# What a CheW-like domain wants from a small helical binder

The target is a CheW-like domain-containing protein from an unclassified Nitrospinota bacterium. The binder is a 74-residue minibinder.

Target sequence: MNLIVFLLENARYSLDVKNVEEIIPLPYITPLANLPSFIRGIINLRGAAVPVVDLRKRIGLKSKSDELNDTVIIVNFHDTITGLIVDRVLYVIDVYEDQFIPPPEMLNGIDVKYMYAAVQVDKQLTVVLNLDNILTLKEREELLGLDVCHADIG

Starting binder sequence: MSEKFKELLKRNEERLTELHENGSEIDIDEFNEFEKEFLEGLKEDPSPEDITIFRIQRFLFDEYYREYIEKKNQ

Co-folded model of the target and the binder:
């Protein structure tokens, strides 16, 4: 299994690369009204409007101001294209499933529902995030509704 | 067929880990060699996931190269 490894604050998190389309530097975010607080707004990805998630805020970490070095991981999950704002991408690693351990109940103060597993990489624990609980079916349906209305916003 | 491309991905993974952990530098020659290997690797007809991994690696190598250039200009 290939994991994209990234930083939020000073801790390591990861996602399955099978759900990743690309990564880009954080572009200008167009704010939108009446969205959940963890949705920062939309970005222009090659002419398509793509909603972006403040991943720190989604999983219960302290939100911070966007920085020039912030990165967006573009994910395609259940036919929904969404950006995840992270502090920095480190690398992609190939791990075996027998290296996965159950996530601890109280790692970094994050609710275990956001964790799929944990894995040790270079003597550091890396949390594998559960994308199903980061982008729920209801939230994806709301975001698709916005996409239909604004798909061609350049 | 894609086995050569997977070996390339593994080498790149190891190099990016070294750059991150050791604060190593990447110069223009190493960056240019990576670009050539990307174009050759596409001829191996890699899987969509392997292409995505390689594009992520390309982004990271470019980021380390820009950091190298910034240090040289200080």
């Amino acid at each position: 299994m290939n994991l994209i490894v990234f930083l939020l604050e000073n801790a390591r998190y990861s996602l399955d690369v099978k759900n990743v389309e690309e990564i880009i530097p954080l572009p200008y975010i167009t704010p939108l009204a009446n969205l959940p607080s963890f949705i920062r707004g939309i970005i222009n990805l090659r002419g398509a409007a793509v909603p972006v998630v403040d991943l720190r805020k989604r999983i219960g970490l302290k939100s911070k101001s966007d920085e020039l070095n912030d990165t967006v991981i573009i994910v395609n999950f259940h036919d929904t294209i969404t950006g995840l704002i992270v502090d920095r991408v480190l690398y992609v690693i190939d791990v075996y499933e027998d290296q996965f351990i159950p996530p601890p109940e109280m790692l970094n103060g994050i609710d275990v529902k956001y964790m799929y597993a944990a894995v040790q990489v270079d003597k550091q624990l890396t949390v594998v995030l559960n994308l199903d609980n980061i982008l729920t079916l209801k939230e994806r349906e709301e975001l698709l509704g916005l996409d239909v209305c604004h798909a061609d916003i350049g | 067929m894609s086995e050569k491309f997977k070996e390339l991905l593994k080498r790149n993974e190891e190099r990016l880990t070294e750059l991150h952990e050791n604060g190593s530098e990447i110069d223009i020659d190493e960056f240019n060699e990576f670009e050539k290997e990307f174009l050759e690797g596409l001829k191996e007809d890699p899987s969509p996931e392997d292409i995505t991994i390689f594009r992520i690696q390309r982004f990271l190598f470019d980021e380390y190269y820009r950091e190298y250039i910034e240090k040289k200009n200080q």

CheW-like domains are best known from bacterial chemotaxis, where they help connect receptors to a signalling kinase. The site used here is built mostly from strands, with one short helical stretch at its edge. It offers greasy residues (Ile4, Ile23, Ile24, Val89, Val92, Ile93) alongside charged ones: Arg12 and Arg88 are positive, Asp94 and Asp122 negative.

The starting binder met this surface with two helices, the first and the third. On the third, Ile53, Ile56, Phe59 and Leu60 covered the greasy patch, while Glu67 formed a salt bridge with the target's Arg88. On the first, Glu13 lay against Ile93, Thr17 against Tyr91, and His20 and Glu21 both engaged Arg12.

Everything below, structures and outcomes alike, comes from computer models; no effect has been checked at the bench. Each variant was built on the best design so far and compared with it.

## 1. Glu13Lys + His20Phe + Thr52Lys + Arg66Gln

When Glu13Lys + His20Phe + Thr52Lys + Arg66Gln was introduced, the complex with the target was predicted to be about as tight as before, so the starting design was kept. On the first helix, Lys13 gave up Ile93 for a hydrogen bond to Asn2 and contact with Val92. Phe20 lost the hydrogen bond to Arg12 but touched Tyr91 as well as Leu90. On the third helix, Lys52 hydrogen-bonded to the target's backbone at Val17, Lys18 and Val20, where threonine had made little contact. Residue 66 had no steady contact either way. Gains and losses may have offset each other, though the combination cannot show which mattered.

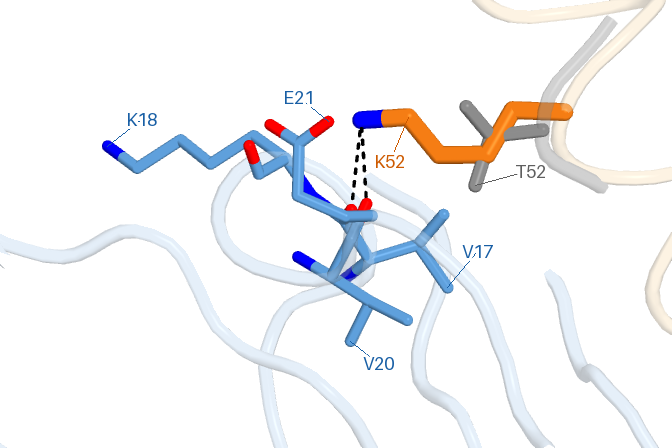
Close-up of Thr52Lys with target residues Val17, Lys18, Val20 and Glu21; the old side chain is gray, the new one orange and the target's residues blue. Here and below, any dashes link polar atoms that lie close in one sampled model; only those that persist from model to model count as bonds in the text.

## 2. Glu21Tyr

The Glu21Tyr mutant was expected to bind the target less avidly than the best design so far, and it was not carried forward. Glu21, on the first helix, had a salt bridge with Arg12, at the price of sitting near the like-charged Asp122. Tyr21 kept a hydrogen bond to Arg12 and rested against Asp122. The likely reason is charge: tyrosine is neutral and cannot replace the ionic attraction to an arginine.

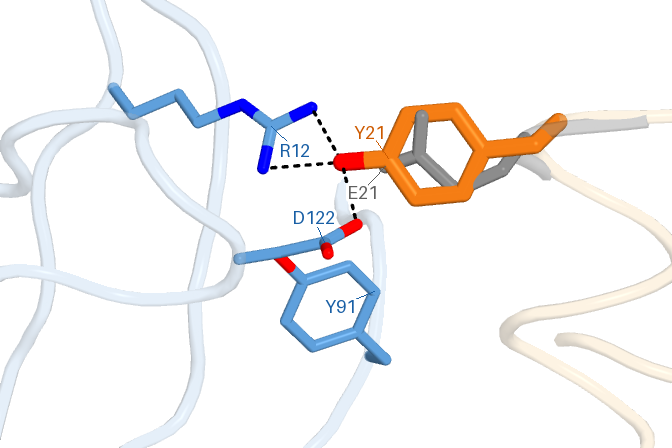
Close-up of Glu21Tyr with target residues Arg12, Tyr91 and Asp122.

## 3. Glu63Arg

Bearing the Glu63Arg substitution, the binder was predicted to bind the target more strongly, and Arg63 was carried forward. Glu63, on the third helix, had made only glancing contact with Thr71, Arg88 and Val89. Arg63 lay along Arg88 and hydrogen-bonded to the backbone of Val89. It did so despite bringing two positive charges together, and although the Glu21 salt bridge with Arg12 was absent from this model. A plausible reason is that arginine's long, polar side chain made contacts here that glutamate did not.

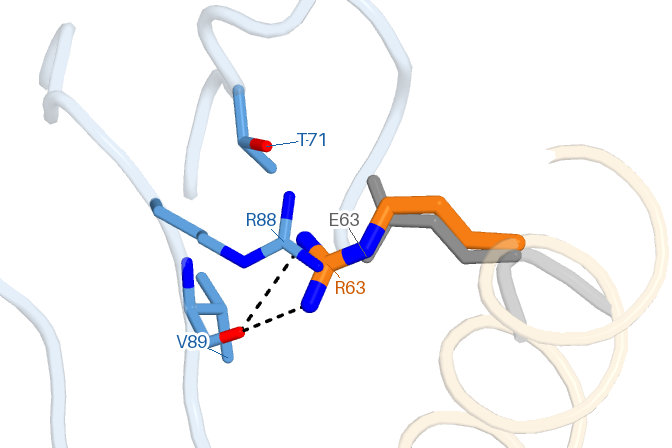
Close-up of Glu63Arg with target residues Thr71, Arg88 and Val89.

## 4. Glu13Lys + Thr17Gln + Ser24Glu + Glu49Asn

In our computational screen, Glu13Lys + Thr17Gln + Ser24Glu + Glu49Asn was predicted to strengthen binding, and all four mutations joined Arg63 in the best design so far. Lys13 formed a salt bridge with Asp94, hydrogen-bonded to Asn2 and touched Val92. Gln17 kept Tyr91 and added Ile93. Glu24, in a loop, had no steady contact with the target, and Asn49 gave up a hydrogen bond to Asn2. Glu21 regained its salt bridge with Arg12 and added a hydrogen bond to Tyr91. The positive charge opposite Asp94 is an appealing explanation, but the four mutations were not separated.

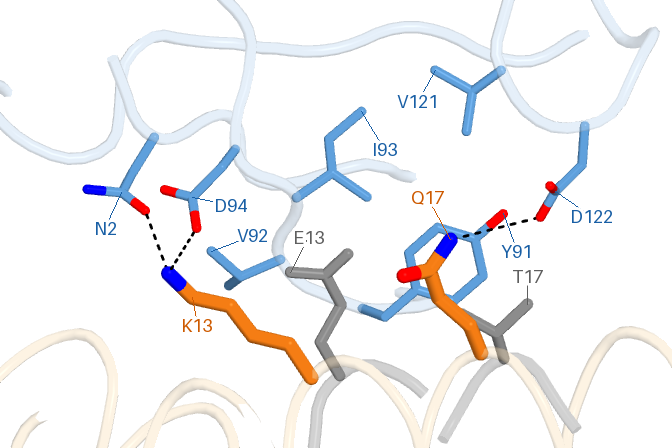
Close-up of Glu13Lys and Thr17Gln with target residues Asn2, Tyr91, Val92, Ile93, Asp94, Val121 and Asp122.

## 5. His20Tyr + Asp27Pro + Asn49Glu + Thr52Lys

When His20Tyr + Asp27Pro + Asn49Glu + Thr52Lys was introduced, the modelled complex was weaker, so none of the four was kept. Tyr20 still lay against Leu90 and Tyr91 but lost the hydrogen bond to Arg12. Glu49 regained one to Asn2, and Lys52 added bonds to the backbone of Val17 and Val20. Residue 27, in a loop, had no steady contact before or after. Elsewhere, Arg63 moved from Arg88 to Asn69 and Thr71. The loss at Arg12 may have contributed, but the mixture hides the main cause.

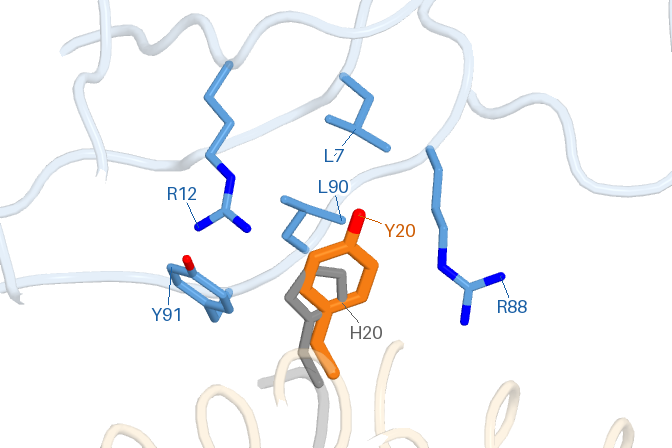
Close-up of His20Tyr with target residues Leu7, Arg12, Arg88, Leu90 and Tyr91.

## 6. Leu16Phe + Glu21Asp + Ile56Lys + Phe59Tyr

The Leu16Phe + Glu21Asp + Ile56Lys + Phe59Tyr mutant was expected to bind the target far less avidly than the best design so far, and it was dropped. The model gave no trustworthy placement of this binder, so there are no new contacts to read. Before the change, Ile56 sat among Ile4, Ile23 and Val92, and Phe59 among Ile23, Ile24, Pro25 and Thr71. Putting a charged lysine into such greasy surroundings is a likely part of the trouble, though not a proven one.

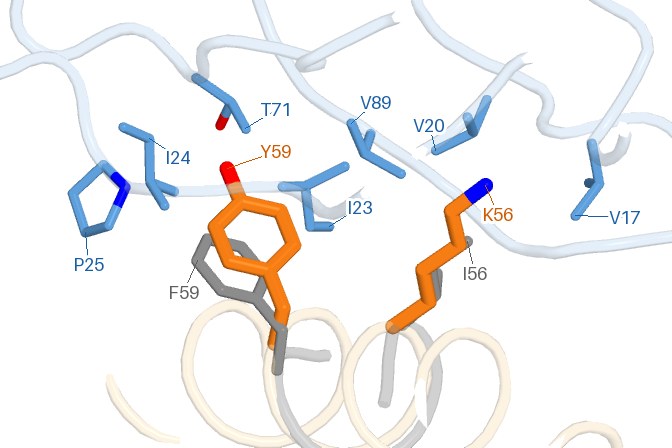
Close-up of Phe59Tyr and Ile56Lys, with the variant laid onto the earlier design's pose, and target residues Val17, Val20, Ile23, Ile24, Pro25, Thr71 and Val89.

## 7. Arg63Ala

Bearing the Arg63Ala substitution, the binder was predicted to bind the target much less strongly, and Arg63 stayed. Alanine had no steady contact with the target, so the contact with Arg88 and the hydrogen bond to the backbone of Val89 both vanished. Gln17 also lost Ile93. Alanine is probably just too small and nonpolar to do arginine's work here.

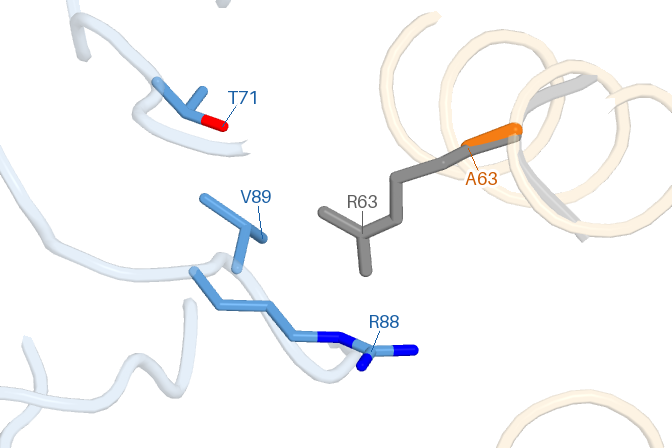
Close-up of Arg63Ala with target residues Thr71, Arg88 and Val89.

## 8. Gln17Lys + Asn49Ser + Arg63Thr + Glu67Met

In our computational screen, Gln17Lys + Asn49Ser + Arg63Thr + Glu67Met was predicted to weaken binding, and the best design so far stood unchanged. Lys17 gained a salt bridge with Asp122 but lost Ile93, while Lys13 lost its salt bridge with Asp94. Thr63 and Met67 had no steady contact, so Arg88 lost both of its earlier partners. Ser49 made no steady contact either. One new ionic pair probably did not cover those losses, but no single mutation can be blamed.

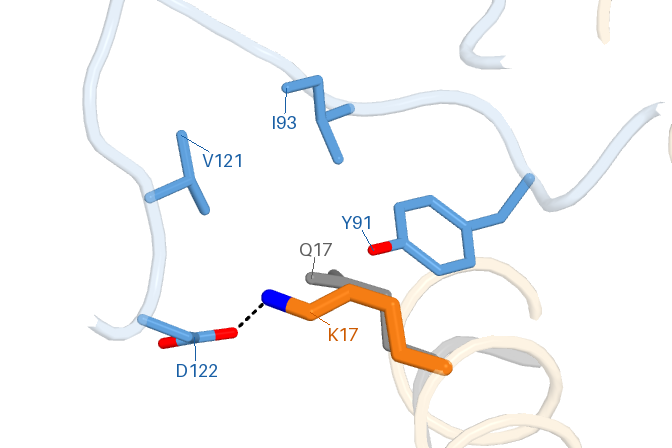
Close-up of Gln17Lys with target residues Tyr91, Ile93, Val121 and Asp122.

## 9. Leu16Tyr

When Leu16Tyr was introduced, the complex with the target was predicted to be far weaker, so Leu16 was retained. Both side chains only grazed Tyr91, and Leu60 even gained contact with Leu90 and Tyr91. The contacts do not explain so large a drop.

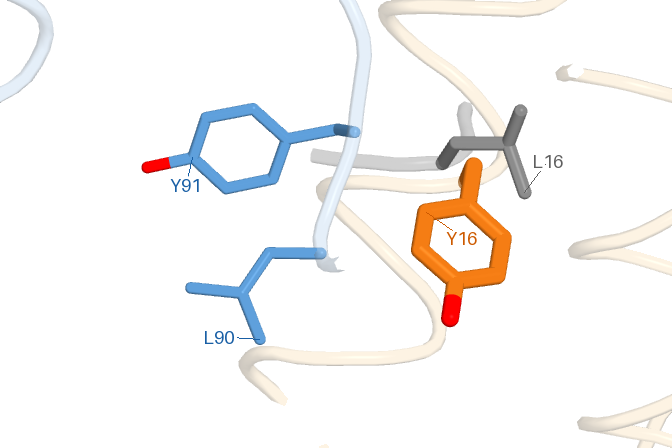
Close-up of Leu16Tyr with target residues Leu90 and Tyr91.

## 10. Gln17Met + Asn49Leu + Ile56Lys + Leu60Phe

The Gln17Met + Asn49Leu + Ile56Lys + Leu60Phe mutant was expected to bind the target far less avidly than the best design so far, and it was set aside. Again the model could not place the binder reliably. Gln17 had touched Tyr91 and Ile93, Leu60 had covered Val89, and Asn49 had made only slight contact. Lysine at 56 again put charge in a greasy pocket, a reasonable suspect that this combination does not isolate.

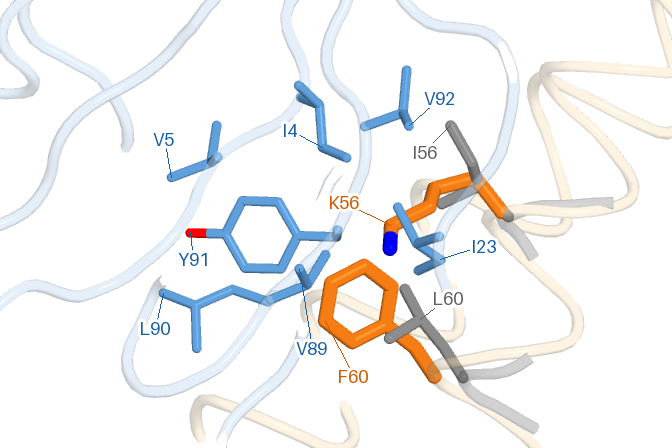
Close-up of Ile56Lys and Leu60Phe, with the variant laid onto the earlier design's pose, and target residues Ile4, Val5, Ile23, Val89, Leu90, Tyr91 and Val92.

## 11. Lys13Glu + Thr52Val + Leu60Glu + Glu67Ile

Bearing the Lys13Glu + Thr52Val + Leu60Glu + Glu67Ile substitutions, the binder was predicted to bind the target much less strongly, and none was kept. Glu13 retained Val92 but lost Asn2 and the salt bridge with Asp94. Val52 kept threonine's contacts with Val17 and Val20. Glu60 had only slight contact with Val89 and Leu90, and Ile67 left Arg88 without its salt bridge. Glu21 lost its bonds to Arg12 and Tyr91 too. Misplaced or missing charge is the likely theme, spread over several positions.

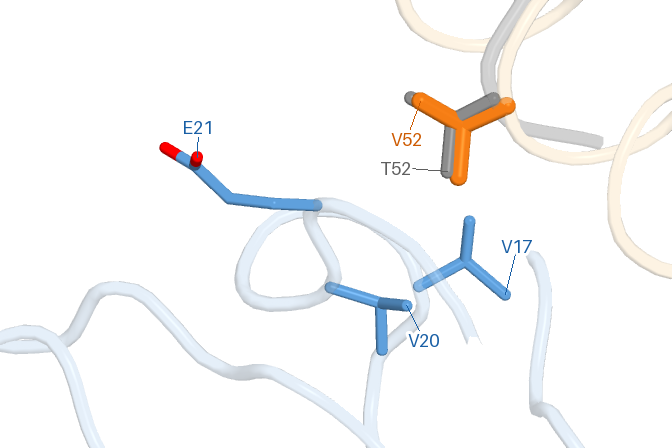
Close-up of Thr52Val with target residues Val17, Val20 and Glu21.

## 12. Lys13Asp + Glu21Ser + Ile53Gln + Glu67Trp

In our computational screen, Lys13Asp + Glu21Ser + Ile53Gln + Glu67Trp was predicted to weaken binding greatly, and the best design so far was unchanged. With no dependable placement, the new contacts are unknown. The mutations removed the charged side chains that had paired with Asp94, Arg12 and Arg88, and replaced the greasy Ile53 beside Asn2 and Val92 with a polar residue. Lost charge pairing probably hurt, in shares that cannot be told apart.

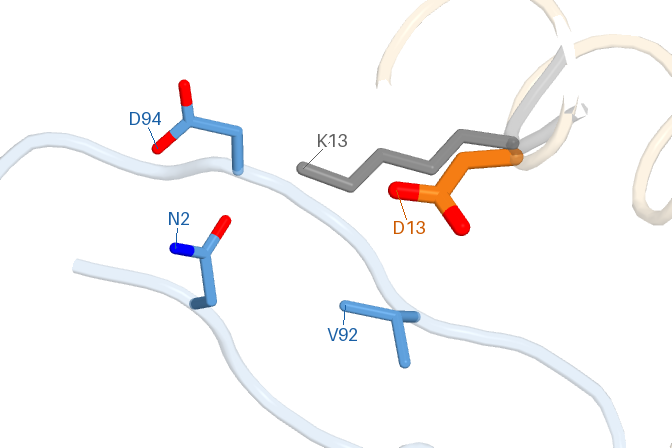
Close-up of Lys13Asp with target residues Asn2, Val92 and Asp94.

## 13. Arg63Trp

When Arg63Trp was introduced, the modelled complex was far weaker, so Arg63 stayed again. Trp63 still lay against Arg88 but lost the hydrogen bond to the backbone of Val89. Glu67 lost its salt bridge with Arg88, although the binder's Tyr64 gained a hydrogen bond to that residue. Tryptophan is large but lacks arginine's charge and most of its hydrogen-bonding capacity, so bulk alone was probably not enough.

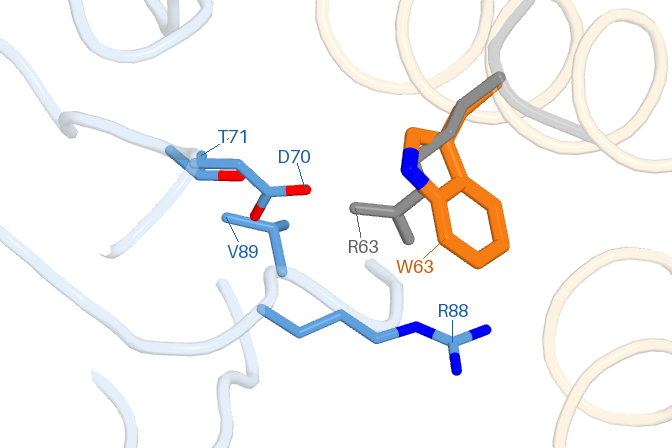
Close-up of Arg63Trp with target residues Asp70, Thr71, Arg88 and Val89.

## 14. Lys13Glu + Thr52Asp + Phe59Tyr + Leu60His

The Lys13Glu + Thr52Asp + Phe59Tyr + Leu60His mutant was expected to bind the target far less avidly than the best design so far, and it was rejected. No reliable placement emerged. Lys13 had paired with Asp94, Thr52 had touched Val17 and Val20, and Phe59 and Leu60 had covered greasy surface. Adding polarity at those last three positions is a plausible cause, as is placing Glu13 near Asp94, but they cannot be ranked.

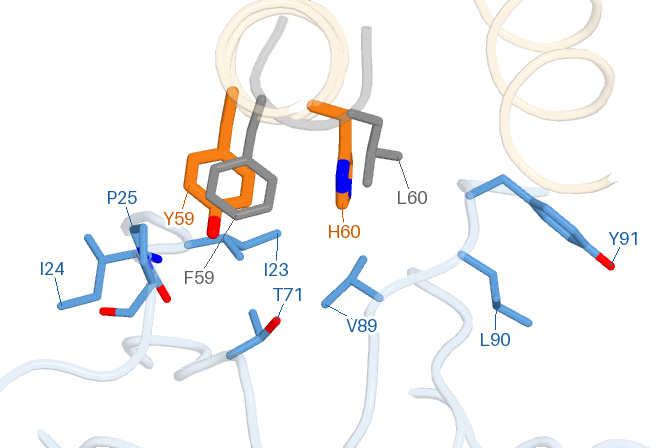
Close-up of Phe59Tyr and Leu60His with target residues Ile23, Ile24, Pro25, Thr71, Val89, Leu90 and Tyr91.

## 15. Leu60His

Bearing the Leu60His substitution alone, the binder was predicted to bind the target much less strongly, and Leu60 was kept. The model again failed to place the binder dependably. Leu60 had rested against Val89. Histidine is more polar, which probably suits that greasy neighbour poorly.

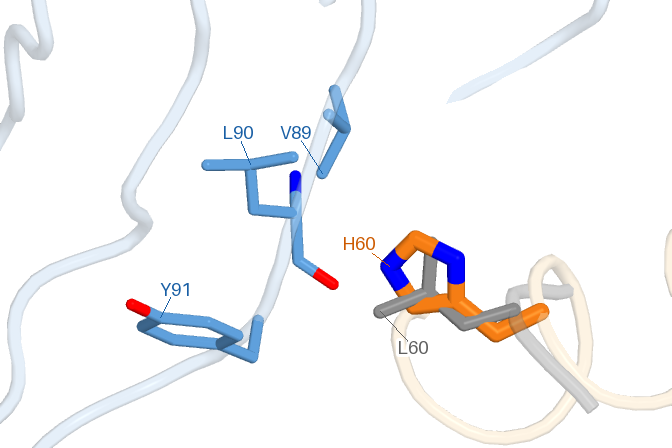
Close-up of Leu60His with target residues Val89, Leu90 and Tyr91.

## 16. Lys13Gly + Glu21Gln + Ile53Leu + Leu60Ile

In our computational screen, Lys13Gly + Glu21Gln + Ile53Leu + Leu60Ile was predicted to weaken binding greatly, and nothing was carried forward. Gly13 kept only a trace of contact with Val92. Gln21 touched Asp122 but lost Arg12 and Tyr91. Leu53 exchanged Val92 for Val17, whereas Ile60 actually gained Leu90 and Tyr91. The lost ionic pairs with Asp94 and Arg12 are the likeliest reason, though not an isolated one.

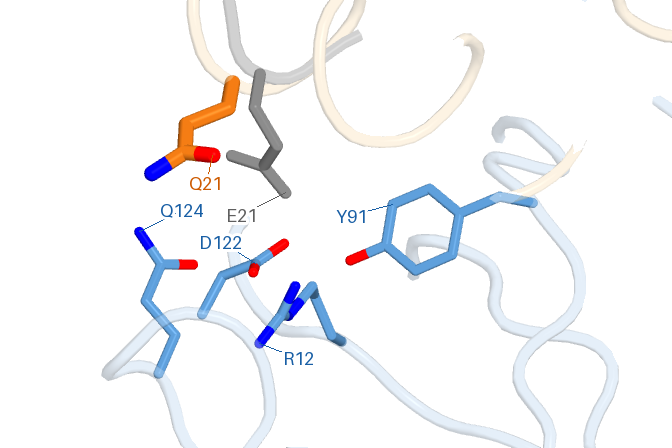
Close-up of Glu21Gln with target residues Arg12, Tyr91, Asp122 and Gln124.

## 17. Lys10Gln + Leu16Arg + Thr52Lys + Arg66Gln

When Lys10Gln + Leu16Arg + Thr52Lys + Arg66Gln was introduced, the complex with the target was predicted to be far weaker, so the best design so far held. Gln10 just reached Asp122, Arg16 had no steady contact, and Lys52 hydrogen-bonded to the backbone of Lys18 and Val20. Residue 66 again made no steady contact. Meanwhile Lys13 lost Asn2, Val92 and Asp94, moving to Tyr91. Losing the pairing with Asp94 probably mattered, but what set it off is unclear.

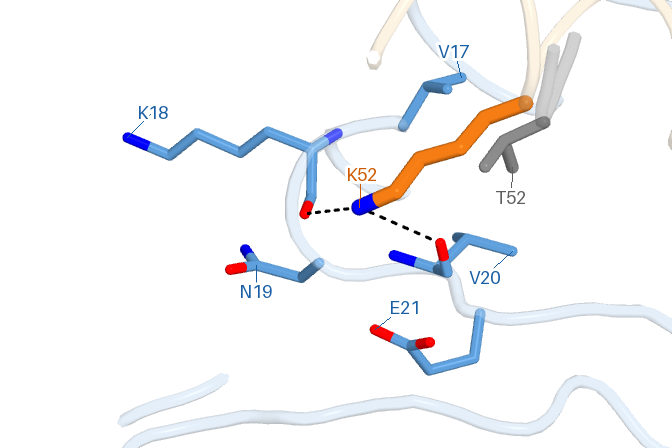
Close-up of Thr52Lys with target residues Val17, Lys18, Asn19, Val20 and Glu21.

## 18. Ile53Lys

The Ile53Lys mutant was expected to bind the target far less avidly than the best design so far, and Ile53 was retained. Lys53 still touched Asn2 and Val92, and even gained a hydrogen bond to Asn2. Yet Lys13 lost its contacts with those same two residues, and Gln17 lost Ile93. A charged side chain is probably a poor replacement for a greasy one beside Val92.

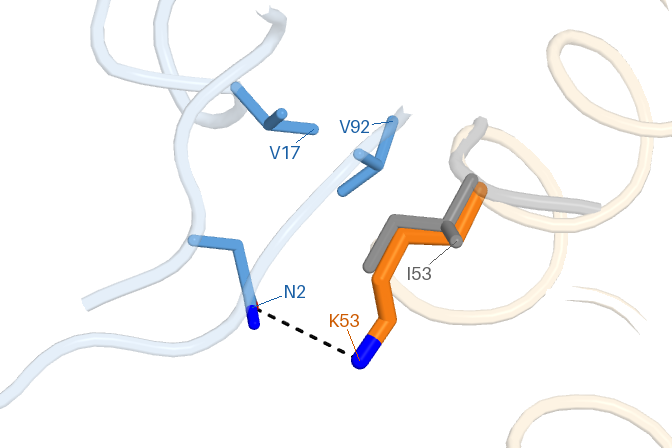
Close-up of Ile53Lys with target residues Asn2, Val17 and Val92.

## The best design overall

The best design was the one reached with the fourth variant: the starting binder plus Glu13Lys, Thr17Gln, Ser24Glu, Glu49Asn and Glu63Arg. It was predicted to bind better than the start, with a confidently modelled interface.

Final binder sequence: MSEKFKELLKRNKERLQELHENGEEIDIDEFNEFEKEFLEGLKEDPSPNDITIFRIQRFLFDRYYREYIEKKNQ

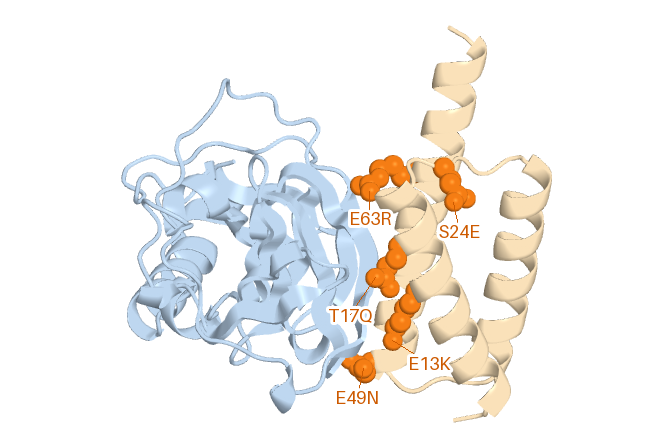
The whole final complex, with the target in pale blue, the binder in pale orange and the side chains that differ from the start as orange spheres.

## What this target wants from a binder

The predictions favor a greasy third helix framed by well-placed charge. Positions 53, 56, 59 and 60 carry the nonpolar contacts. Lysine at 53 and histidine at 60 were each predicted to be very costly on their own, so polar replacements there are best avoided. Isoleucine at 56 and phenylalanine at 59 also look worth keeping, but their replacements were tested only in company.

Position 63 has the clearest lesson: arginine was predicted to beat glutamate, while alanine and tryptophan each fell far short of arginine. A long side chain that can reach the backbone of Val89 appears to matter more than bulk.

On the first helix, the models favor glutamate at 21, facing Arg12; tyrosine alone was predicted to be worse. Lysine at 13, facing Asp94, and glutamate at 67, facing Arg88, are sensible by charge, and every variant that replaced either was predicted to be weaker, but always alongside other mutations. Leucine at 16 should be left alone, even though its contacts do not say why.

Position 52 is less settled. Lysine there gained hydrogen bonds in each model, yet no combination containing it was predicted to improve binding. That is a useful caution: an extra contact in a model is not, by itself, a better binder.